Scientist: A proline sits on a loop of our target, bacterial aminoacyl carrier protein 1, next to a helical surface. The binder is an antibody Fv, numbered sequentially along each chain.

The target is: MTPETRITAVVVRQLKERSITRAIGPGDDLREAGLSSMDMLNLVLAIEAEFDLTIPESGITPANFRCIAAISDLVGALLERT

The starting design is: VH: QVQLQESGPGLVKPSETLSLTCTVSGGSISGKFYLWGWIRQPPGKGLEWIGSIYATGNYDYNPSLKSRVTISVDTSKNQFSLKMNSMTAADTAVYYCARIEKLVSPSSGEPQSLSVDYWGQGTLVTVSS VL: QSALTQPPSVSGAPGQRVAISCTGSSAYIGPDSYVHWYQQLPRTAPKLLIYGNSNRPSGVPDRFSGSQSGTSASLVITGLQPEDEADYFCQSTNSSTDDVVFGTGTKVTVL

This is the structural model for those sequences.
């Protein structure tokens, strides 16, 4: 599975846990879709677990976690540095 | 902001090949979540999807047109293109290039839907002798 | 192939409500499918108006709303404005083939 498919699956699982049913595109703002501040923190942890990564504190920003595409860019950059 | 711009000849003779290029600016064509498509509209009529291509080169064409259609991507130029063989008067239309995004459903997780989130301004192609 | 059918035209006075239907087979409109809507102002390219049945992109006024039920989808315009005079197209994806299909189009006239 591609990193993009894995990231999408993690995000979709979080949305489903909150009973959010709207269609989600790669650029859709996840907080506007209904994820709370606590959900966003759980999303960071879920992404770290999925990729066996530790995301630097400097990378944990609202911009990097705004949407699926932004998370994919962050994860891609982290995977390339190793 | 992503912008799409069509370029190519506005006049094509019957039986000849149409060749159009779409230049993408304000974003990369190599984006992993997007497809790049062509859609046409005969004057005064509705919209017809011609086909789409992923940056990886995978494509899907309208079954009614697929024997005449080739779509390709040039990531080094941030462009994608349409070639359509054997043009006839029925192919006279405004041709739009498009960015297409895949949507996922959290409730089902399986069915995906395609929506067009950016359109080019369109270019009229007339097929006439 | 008219896989998605819309009325050819609808009209309303300024401030009124108009609704545009989009109907198709279960291959195009159903519980596991999404309908998108595009506005095409005269002599311009279409613009995404509603996606995923009911979501509005940034910049689209909330007087535009969409819904889907059964094999039908609907676009509703409330508080009709003169600038809403345009062609409106629904669009879906064939669930089996990923083919993109547009509706037949509806001209909205503001009286």
């Amino acid at each position: 599975m591609t990193p993009e498919t894995r990231i999408t699956a993690v995000v979709v699982r979080q949305l489903k846990e909150r009973s959010i049913t709207r269609a989600i595109g790669p650029g859709d703002d996840l907080r506007e879709a209904g994820l709370s501040s606590m959900d966003m923190l759980n999303l960071v942890l879920a992404i770290e677990a999925e990729f066996d990564l530790t995301i630097p504190e400097s990378g944990i920003t609202p911009a990097n976690f705004r949407c699926i595409a932004a998370i994919s860019d962050l994860v891609g950059a982290l995977l390339e540095r190793t | 902001q992503v912008q799409l711009q069509e370029s190519g000849p506005g006049l094509v003779k019957p039986s000849e090949t149409l060749s159009l290029t779409c230049t993408v600016s304000g974003g990369s064509i190599s984006g992993k979540f997007y497809l790049w498509g062509w859609i046409r509209q005969p004057p005064g009529k509705g919209l017809e999807w011609i086909g789409s291509i992923y940056a990886t080169g995978n494509y899907d064409y309208n079954p009614s047109l697929k024997s005449r259609v080739t779509i390709s991507v040039d990531t080094s130029k941030n462009q994608f293109s349409l070639k359509m063989n054997s043009m006839t008067a029925a192919d006279t239309a405004v041709y739009y290039c498009a960015r297409i995004e895949k949507l996922v459903s959290p409730s089902s997780g399986e069915p995906q839907s395609l929506s067009v989130d950016y359109w080019g301004q369109g270019t009229l192609v007339t097929v006439s002798s | 192939q008219s896989a998605l059918t819309q009325p050819p035209s609808v009209s309303g006075a300024p401030g009124q409500r108009v609704a545009i239907s989009c109907t198709g087979s279960s291959a195009y409109i159903g519980p596991d499918s999404y309908v998108h809507w595009y506005q095409q102002l005269p002599r311009t390219a279409p613009k995404l108006l509603i996606y995923g049945n009911s979501n509005r992109p940034s910049g689209v006024p909330d007087r535009f709303s969409g819904s889907q039920s059964g094999t039908s989808a609907s676009l509703v315009i409330t508080g009709l404005q003169p600038e809403d005079e345009a062609d409106y197209f629904c669009q879906s994806t064939n669930s089996s083939t990923d083919d993109v299909v547009f509706g037949t189009g509806t001209k909205v006239t503001v009286l």

Colleague: That proline is the target's Pro26. Every structure here is predicted, and every effect on binding is a computed judgment of the interface, not a measurement.

Scientist: What does isoleucine in place of heavy-chain Val104, in CDR-H3, do?

Colleague: It scores about level with the baseline, so valine stays. Both touch the target's Thr8 and form a backbone hydrogen bond with its Ile24, though isoleucine loses the packing against Ile24. The extra carbon brings no evident benefit.

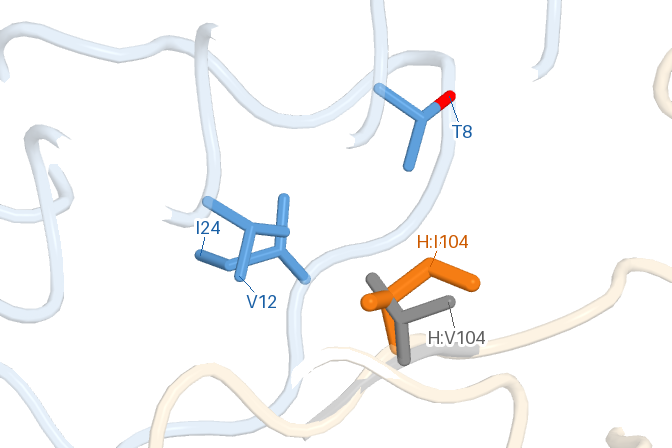
Isoleucine in place of heavy-chain Val104 near Thr8, Val12 and Ile24, with old side chains gray, new ones orange and target residues blue. Here and below, any dashes link polar atoms that lie close in one sampled model; the description keeps to bonds found in a majority of the models.

Scientist: How about lysine in place of heavy-chain Glu101, in CDR-H3, with valine in place of light-chain Asn55, in CDR-L2?

Colleague: The pair scores above the baseline and is carried forward. Lysine rests on the target's Pro26, as glutamate did. Valine trades a hydrogen bond to the target's Ala23 backbone for packing against Arg22. A positive charge may suit the neighborhood of the target's Asp28, but neither swap can be credited alone.

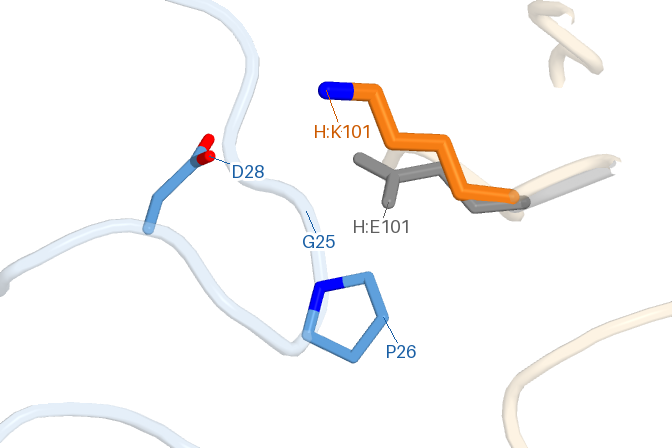
Lysine in place of heavy-chain Glu101 near the target's Gly25, Pro26 and Asp28.

Scientist: Take phenylalanine in place of heavy-chain Leu103 and leucine in place of Pro106, both in CDR-H3, plus glutamate in place of light-chain Tyr34, in CDR-L1.

Colleague: That scores far below the baseline, and the binder finds no reliable placement. Pro106 had nestled against the target's Leu15 and its loop from Ile20 to Arg22. Tyr34 lay against Ala23, which Leu103 only grazed. Losing proline's rigidity might unsettle CDR-H3, but the cause is unresolved.

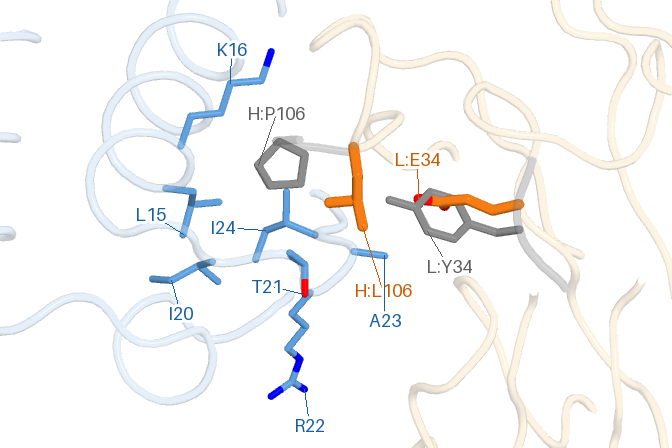
Leucine in place of heavy-chain Pro106 and glutamate in place of light-chain Tyr34, near the target's Leu15, Lys16 and Ile20 through Ile24.

Scientist: And threonine in place of light-chain Tyr34, alone?

Colleague: It scores below the baseline. The tyrosine ring reaches the target's Ala23, while the shorter threonine makes no lasting contact. That loss may contribute, though it doesn't show the contact is required.

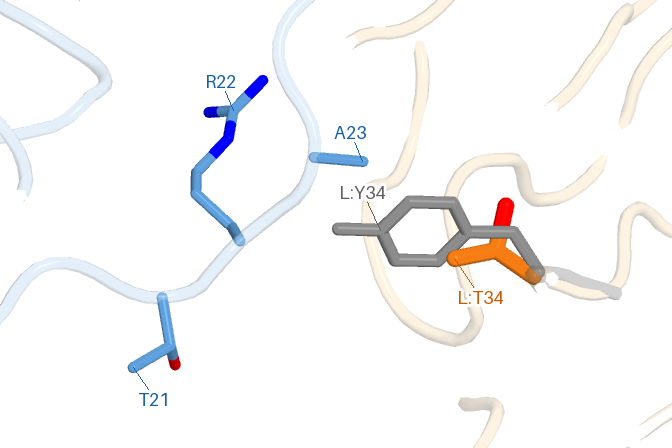
Threonine in place of light-chain Tyr34 near the target's Thr21, Arg22 and Ala23.

Scientist: What about leucine in place of both heavy-chain Phe33, in CDR-H1, and Val104, with serine in place of light-chain Val55?

Colleague: This trial scores far below the baseline. Phe33 spanned the target's Glu4, Pro26, Ile68, Ala69 and Ser72, whereas leucine reaches just Pro26 and Gly27. Leu104 keeps the backbone bond but exchanges the target's Val12 for Pro26, and Ser55 hardly meets Arg22. The binder shifts, and a new salt bridge from heavy-chain Lys101 to the target's Asp28 doesn't compensate.

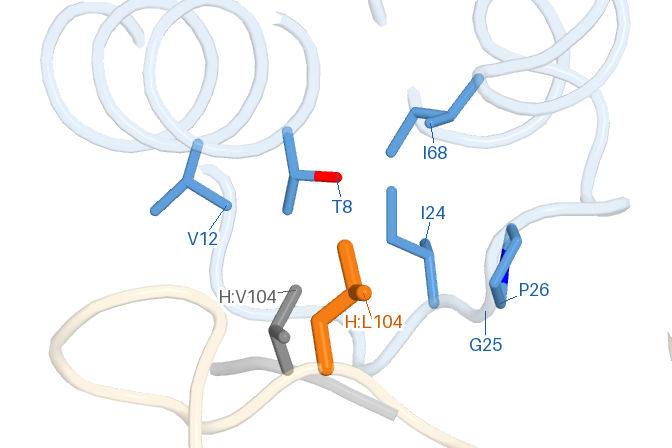
Leucine in place of heavy-chain Val104 near the target's Thr8, Val12, Ile24, Pro26 and Ile68.

Scientist: Suppose we put glutamate in place of heavy-chain Lys101, arginine in place of neighboring Lys102, and asparagine in place of light-chain Val55?

Colleague: The result scores below the baseline. Glu101 still touches the target's Pro26, and position 102 stays at the fringe. Asn55 regains its bond to the target's Ala23, and heavy-chain Lys32 gains a salt bridge to Glu4, so the contacts don't explain the drop. It does agree with the earlier gain from Lys101 and Val55 together.

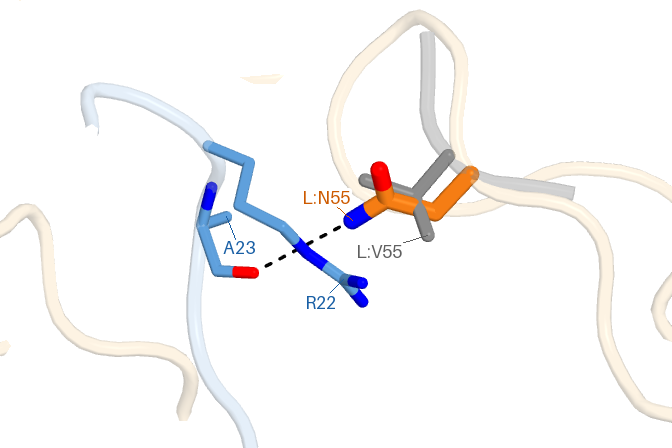
Asparagine in place of light-chain Val55 near the target's Arg22 and Ala23.

Scientist: What happens with glycine in place of heavy-chain Lys32, in CDR-H1?

Colleague: It scores above the baseline, and we keep it. Lysine leaned on the target's Glu4, which glycine scarcely reaches. Less contact doesn't explain a gain, but a long, flexible side chain may be awkward here despite its complementary charge.

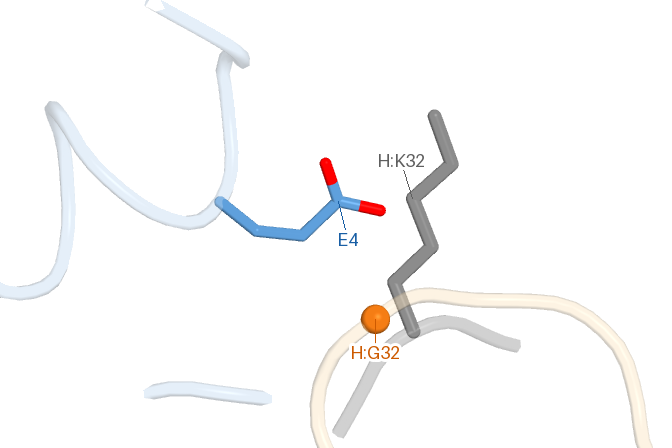
Glycine in place of heavy-chain Lys32 beside the target's Glu4.

Scientist: Consider leucine in place of heavy-chain Phe33 and arginine in place of heavy-chain Tyr34, its CDR-H1 neighbor.

Colleague: Together they score far below the baseline. Leucine retains the target's Glu4 and Pro26 but loses Ile68, Ala69 and Ser72. Arginine still meets Pro26, while heavy-chain Lys101 slips off it. Aromatic faces often pack well against proline, so removing either ring could be costly.

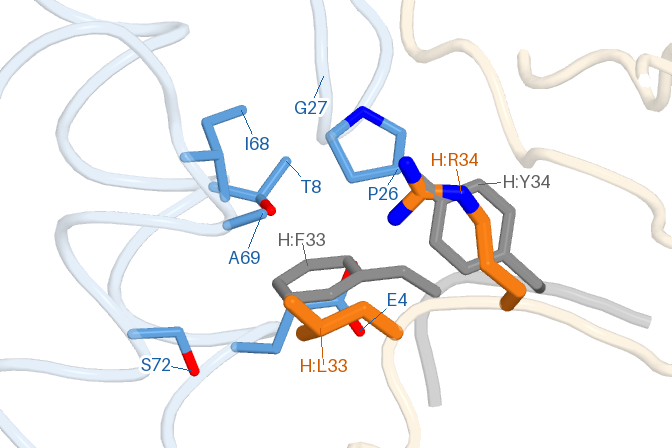
Leucine in place of heavy-chain Phe33 and arginine in place of heavy-chain Tyr34, near the target's Glu4, Pro26, Ile68, Ala69 and Ser72.

Scientist: Within the heavy chain, what about glycine in place of Phe33, proline in place of Tyr59, in CDR-H2, and valine in place of Leu103?

Colleague: They score below the baseline. Glycine gives up nearly all the ring's packing, and heavy-chain Val104 loses the target's Val12. Val103 settles against the target's Ala23, while position 59 has no stable contact either way. The missing ring is a likely cause, though the contacts don't explain why this drop is milder than in the Leu33 trials.

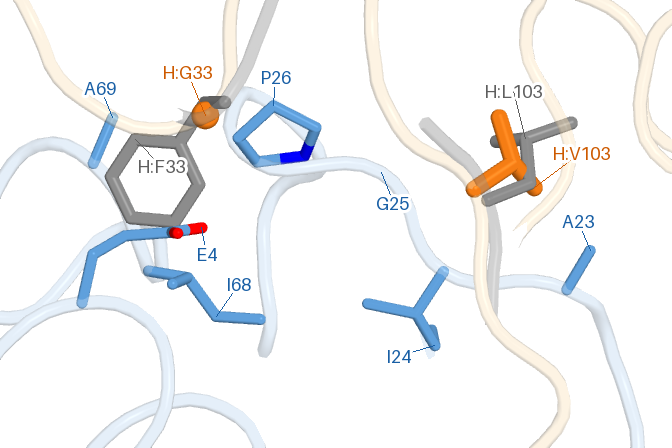
Glycine in place of heavy-chain Phe33 and valine in place of Leu103, near the target's Glu4, Ala23, Pro26, Ile68 and Ala69.

Scientist: And glutamine in place of heavy-chain Phe33, leucine in place of heavy-chain Val104, and arginine in place of light-chain Tyr34?

Colleague: That combination scores far below the baseline, with no dependable docked arrangement to inspect. Polar glutamine seems a poor match for the target's Ile68 and Ala69. But the swaps also alter side chains that met the target's Thr8, Val12 and Ala23, so any could contribute.

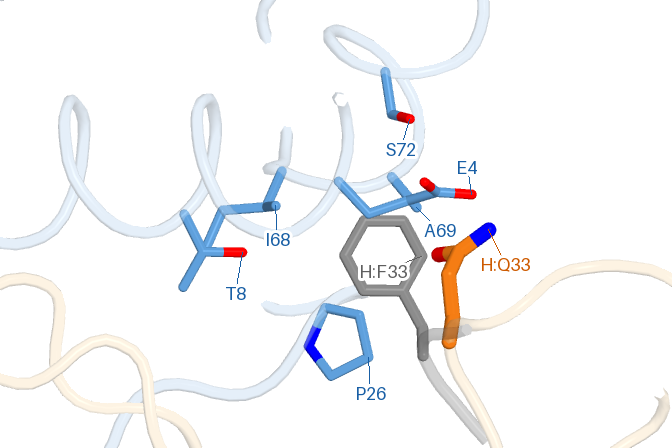
Glutamine in place of heavy-chain Phe33, overlaid on the earlier design's pose, near the target's Glu4, Pro26, Ile68, Ala69 and Ser72.

Scientist: How does methionine in place of heavy-chain Tyr34 fare, with threonine in place of Ser107, in CDR-H3?

Colleague: It scores far below the baseline. Methionine only brushes the target's Pro26, and heavy-chain Lys101 loses that contact too. Ser107 had a backbone hydrogen bond to the target's Lys16, while threonine lies against Thr21 instead. Either the lost ring or the lost bond could be responsible.

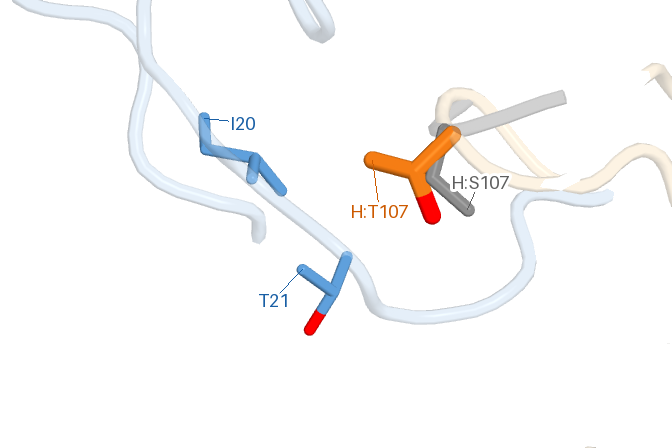
Threonine in place of heavy-chain Ser107 near the target's Ile20 and Thr21.

Scientist: What of valine in place of heavy-chain Pro106?

Colleague: It scores about even with the baseline, and proline remains. Valine covers much the same patch of the target, including Leu15, Ile20, Thr21 and Ile24, gaining Lys16 and dropping Arg22. Heavy-chain Val104 loses the target's Val12. A compact nonpolar side chain appears sufficient at 106, even without proline's ring.

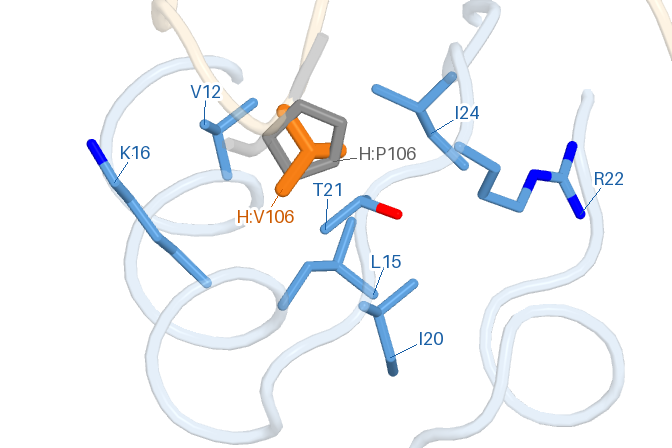
Valine in place of heavy-chain Pro106 near the target's Leu15, Lys16, Ile20, Thr21, Arg22 and Ile24.

Scientist: Take serine in place of heavy-chain Gly32, isoleucine in place of heavy-chain Val104, and aspartate in place of light-chain Tyr34.

Colleague: The trio scores above the baseline and replaces it. Serine hydrogen-bonds to the target's Glu4 through both backbone and side chain. Isoleucine preserves valine's contacts, while aspartate only skims the target's Ala23, so tyrosine's packing there is dispensable in this setting. The serine bonds are a plausible source of the gain, but no trial isolates them.

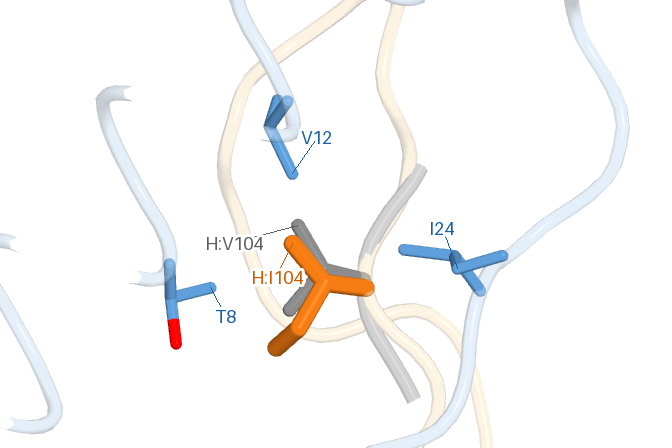
Isoleucine in place of heavy-chain Val104 near the target's Thr8, Val12 and Ile24.

Scientist: What about valine in place of heavy-chain Ile104, glycine in place of heavy-chain Ser107, and valine in place of light-chain Tyr51, in the framework?

Colleague: This one scores far below the baseline. Position 104 keeps its contacts, but Gly107 loses the bond to the target's Lys16. Val51 lacks the reach and hydroxyl with which tyrosine packed against and hydrogen-bonded to the target's Asp28. Heavy-chain Ser32 also loses its bonds. These losses probably outweigh a new salt bridge from heavy-chain Glu110 to the target's Lys16.

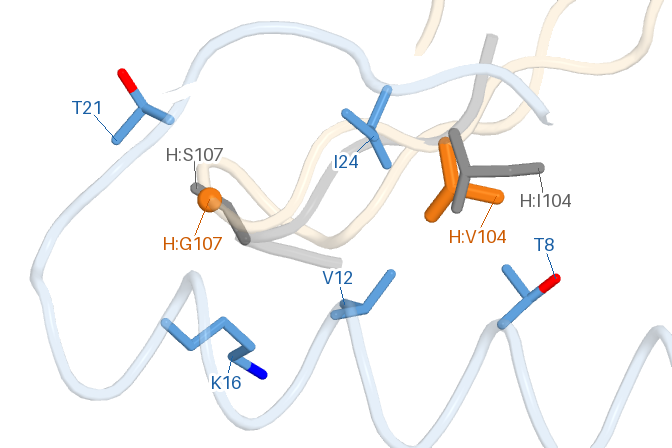
Valine in place of heavy-chain Ile104 and glycine in place of Ser107, near the target's Thr8, Val12, Lys16, Thr21 and Ile24.

Scientist: And asparagine in place of heavy-chain Lys102, with tyrosine in place of Gln112, both in CDR-H3?

Colleague: They score below the baseline. Asn102 remains peripheral, and Tyr112 touches the target's Ala23 just as glutamine did. Heavy-chain Pro106 and light-chain Tyr51 even gain contacts, so the interface offers no clear explanation.

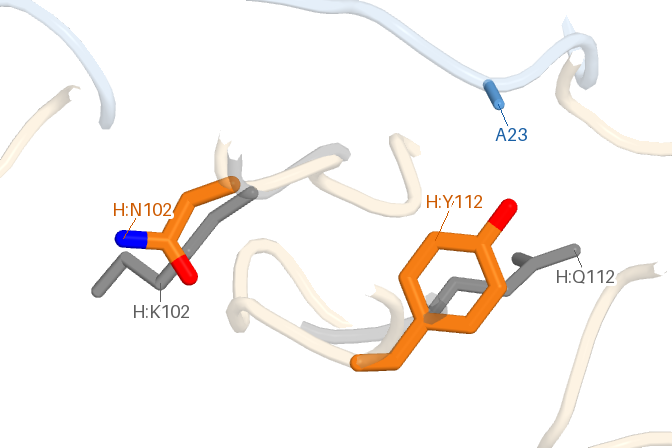
Asparagine in place of heavy-chain Lys102 and tyrosine in place of Gln112, near the target's Ala23.

Scientist: Which design is best overall?

Colleague: The one carrying heavy-chain Ser32, Lys101 and Ile104 with light-chain Asp34 and Val55. It scores far above the start, with a confidently predicted interface.

Its sequence is: VH: QVQLQESGPGLVKPSETLSLTCTVSGGSISGSFYLWGWIRQPPGKGLEWIGSIYATGNYDYNPSLKSRVTISVDTSKNQFSLKMNSMTAADTAVYYCARIKKLISPSSGEPQSLSVDYWGQGTLVTVSS VL: QSALTQPPSVSGAPGQRVAISCTGSSAYIGPDSDVHWYQQLPRTAPKLLIYGNSVRPSGVPDRFSGSQSGTSASLVITGLQPEDEADYFCQSTNSSTDDVVFGTGTKVTVL

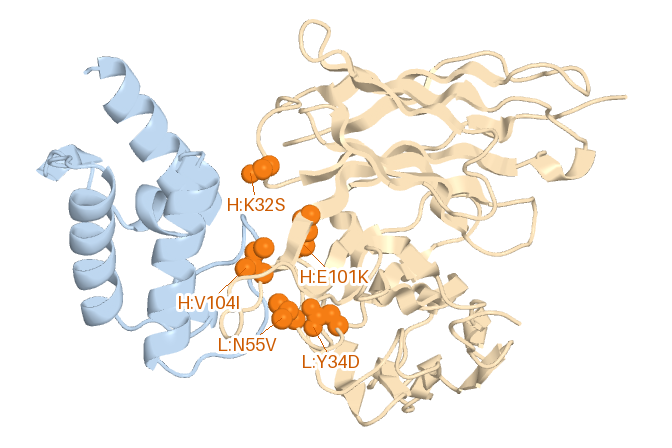
The whole final complex, with the target pale blue, the binder pale orange and side chains that differ from the start as orange spheres.

Scientist: So what does this target want from a binder?

Colleague: The predictions favor aromatic rings at heavy-chain 33 and 34, both meeting the target's Pro26, with Phe33 extending to Ile68, Ala69 and Ser72. Heavy-chain 32 does better small, as glycine or as serine bonding to the target's Glu4.

In CDR-H3, they favor valine or isoleucine at 104, against the target's Thr8 and Val12 and backbone-bonded to Ile24. Proline or valine suits 106, and Ser107 supplies a bond to the target's Lys16. They also favor heavy-chain Lys101 paired with light-chain Val55, and light-chain Tyr51 facing the target's Asp28.

The predictions argue against removing those rings, putting leucine at heavy-chain 104 or replacing Ser107, though that evidence all comes from combined swaps. An added salt bridge or extra contacts do not by themselves mean stronger predicted binding.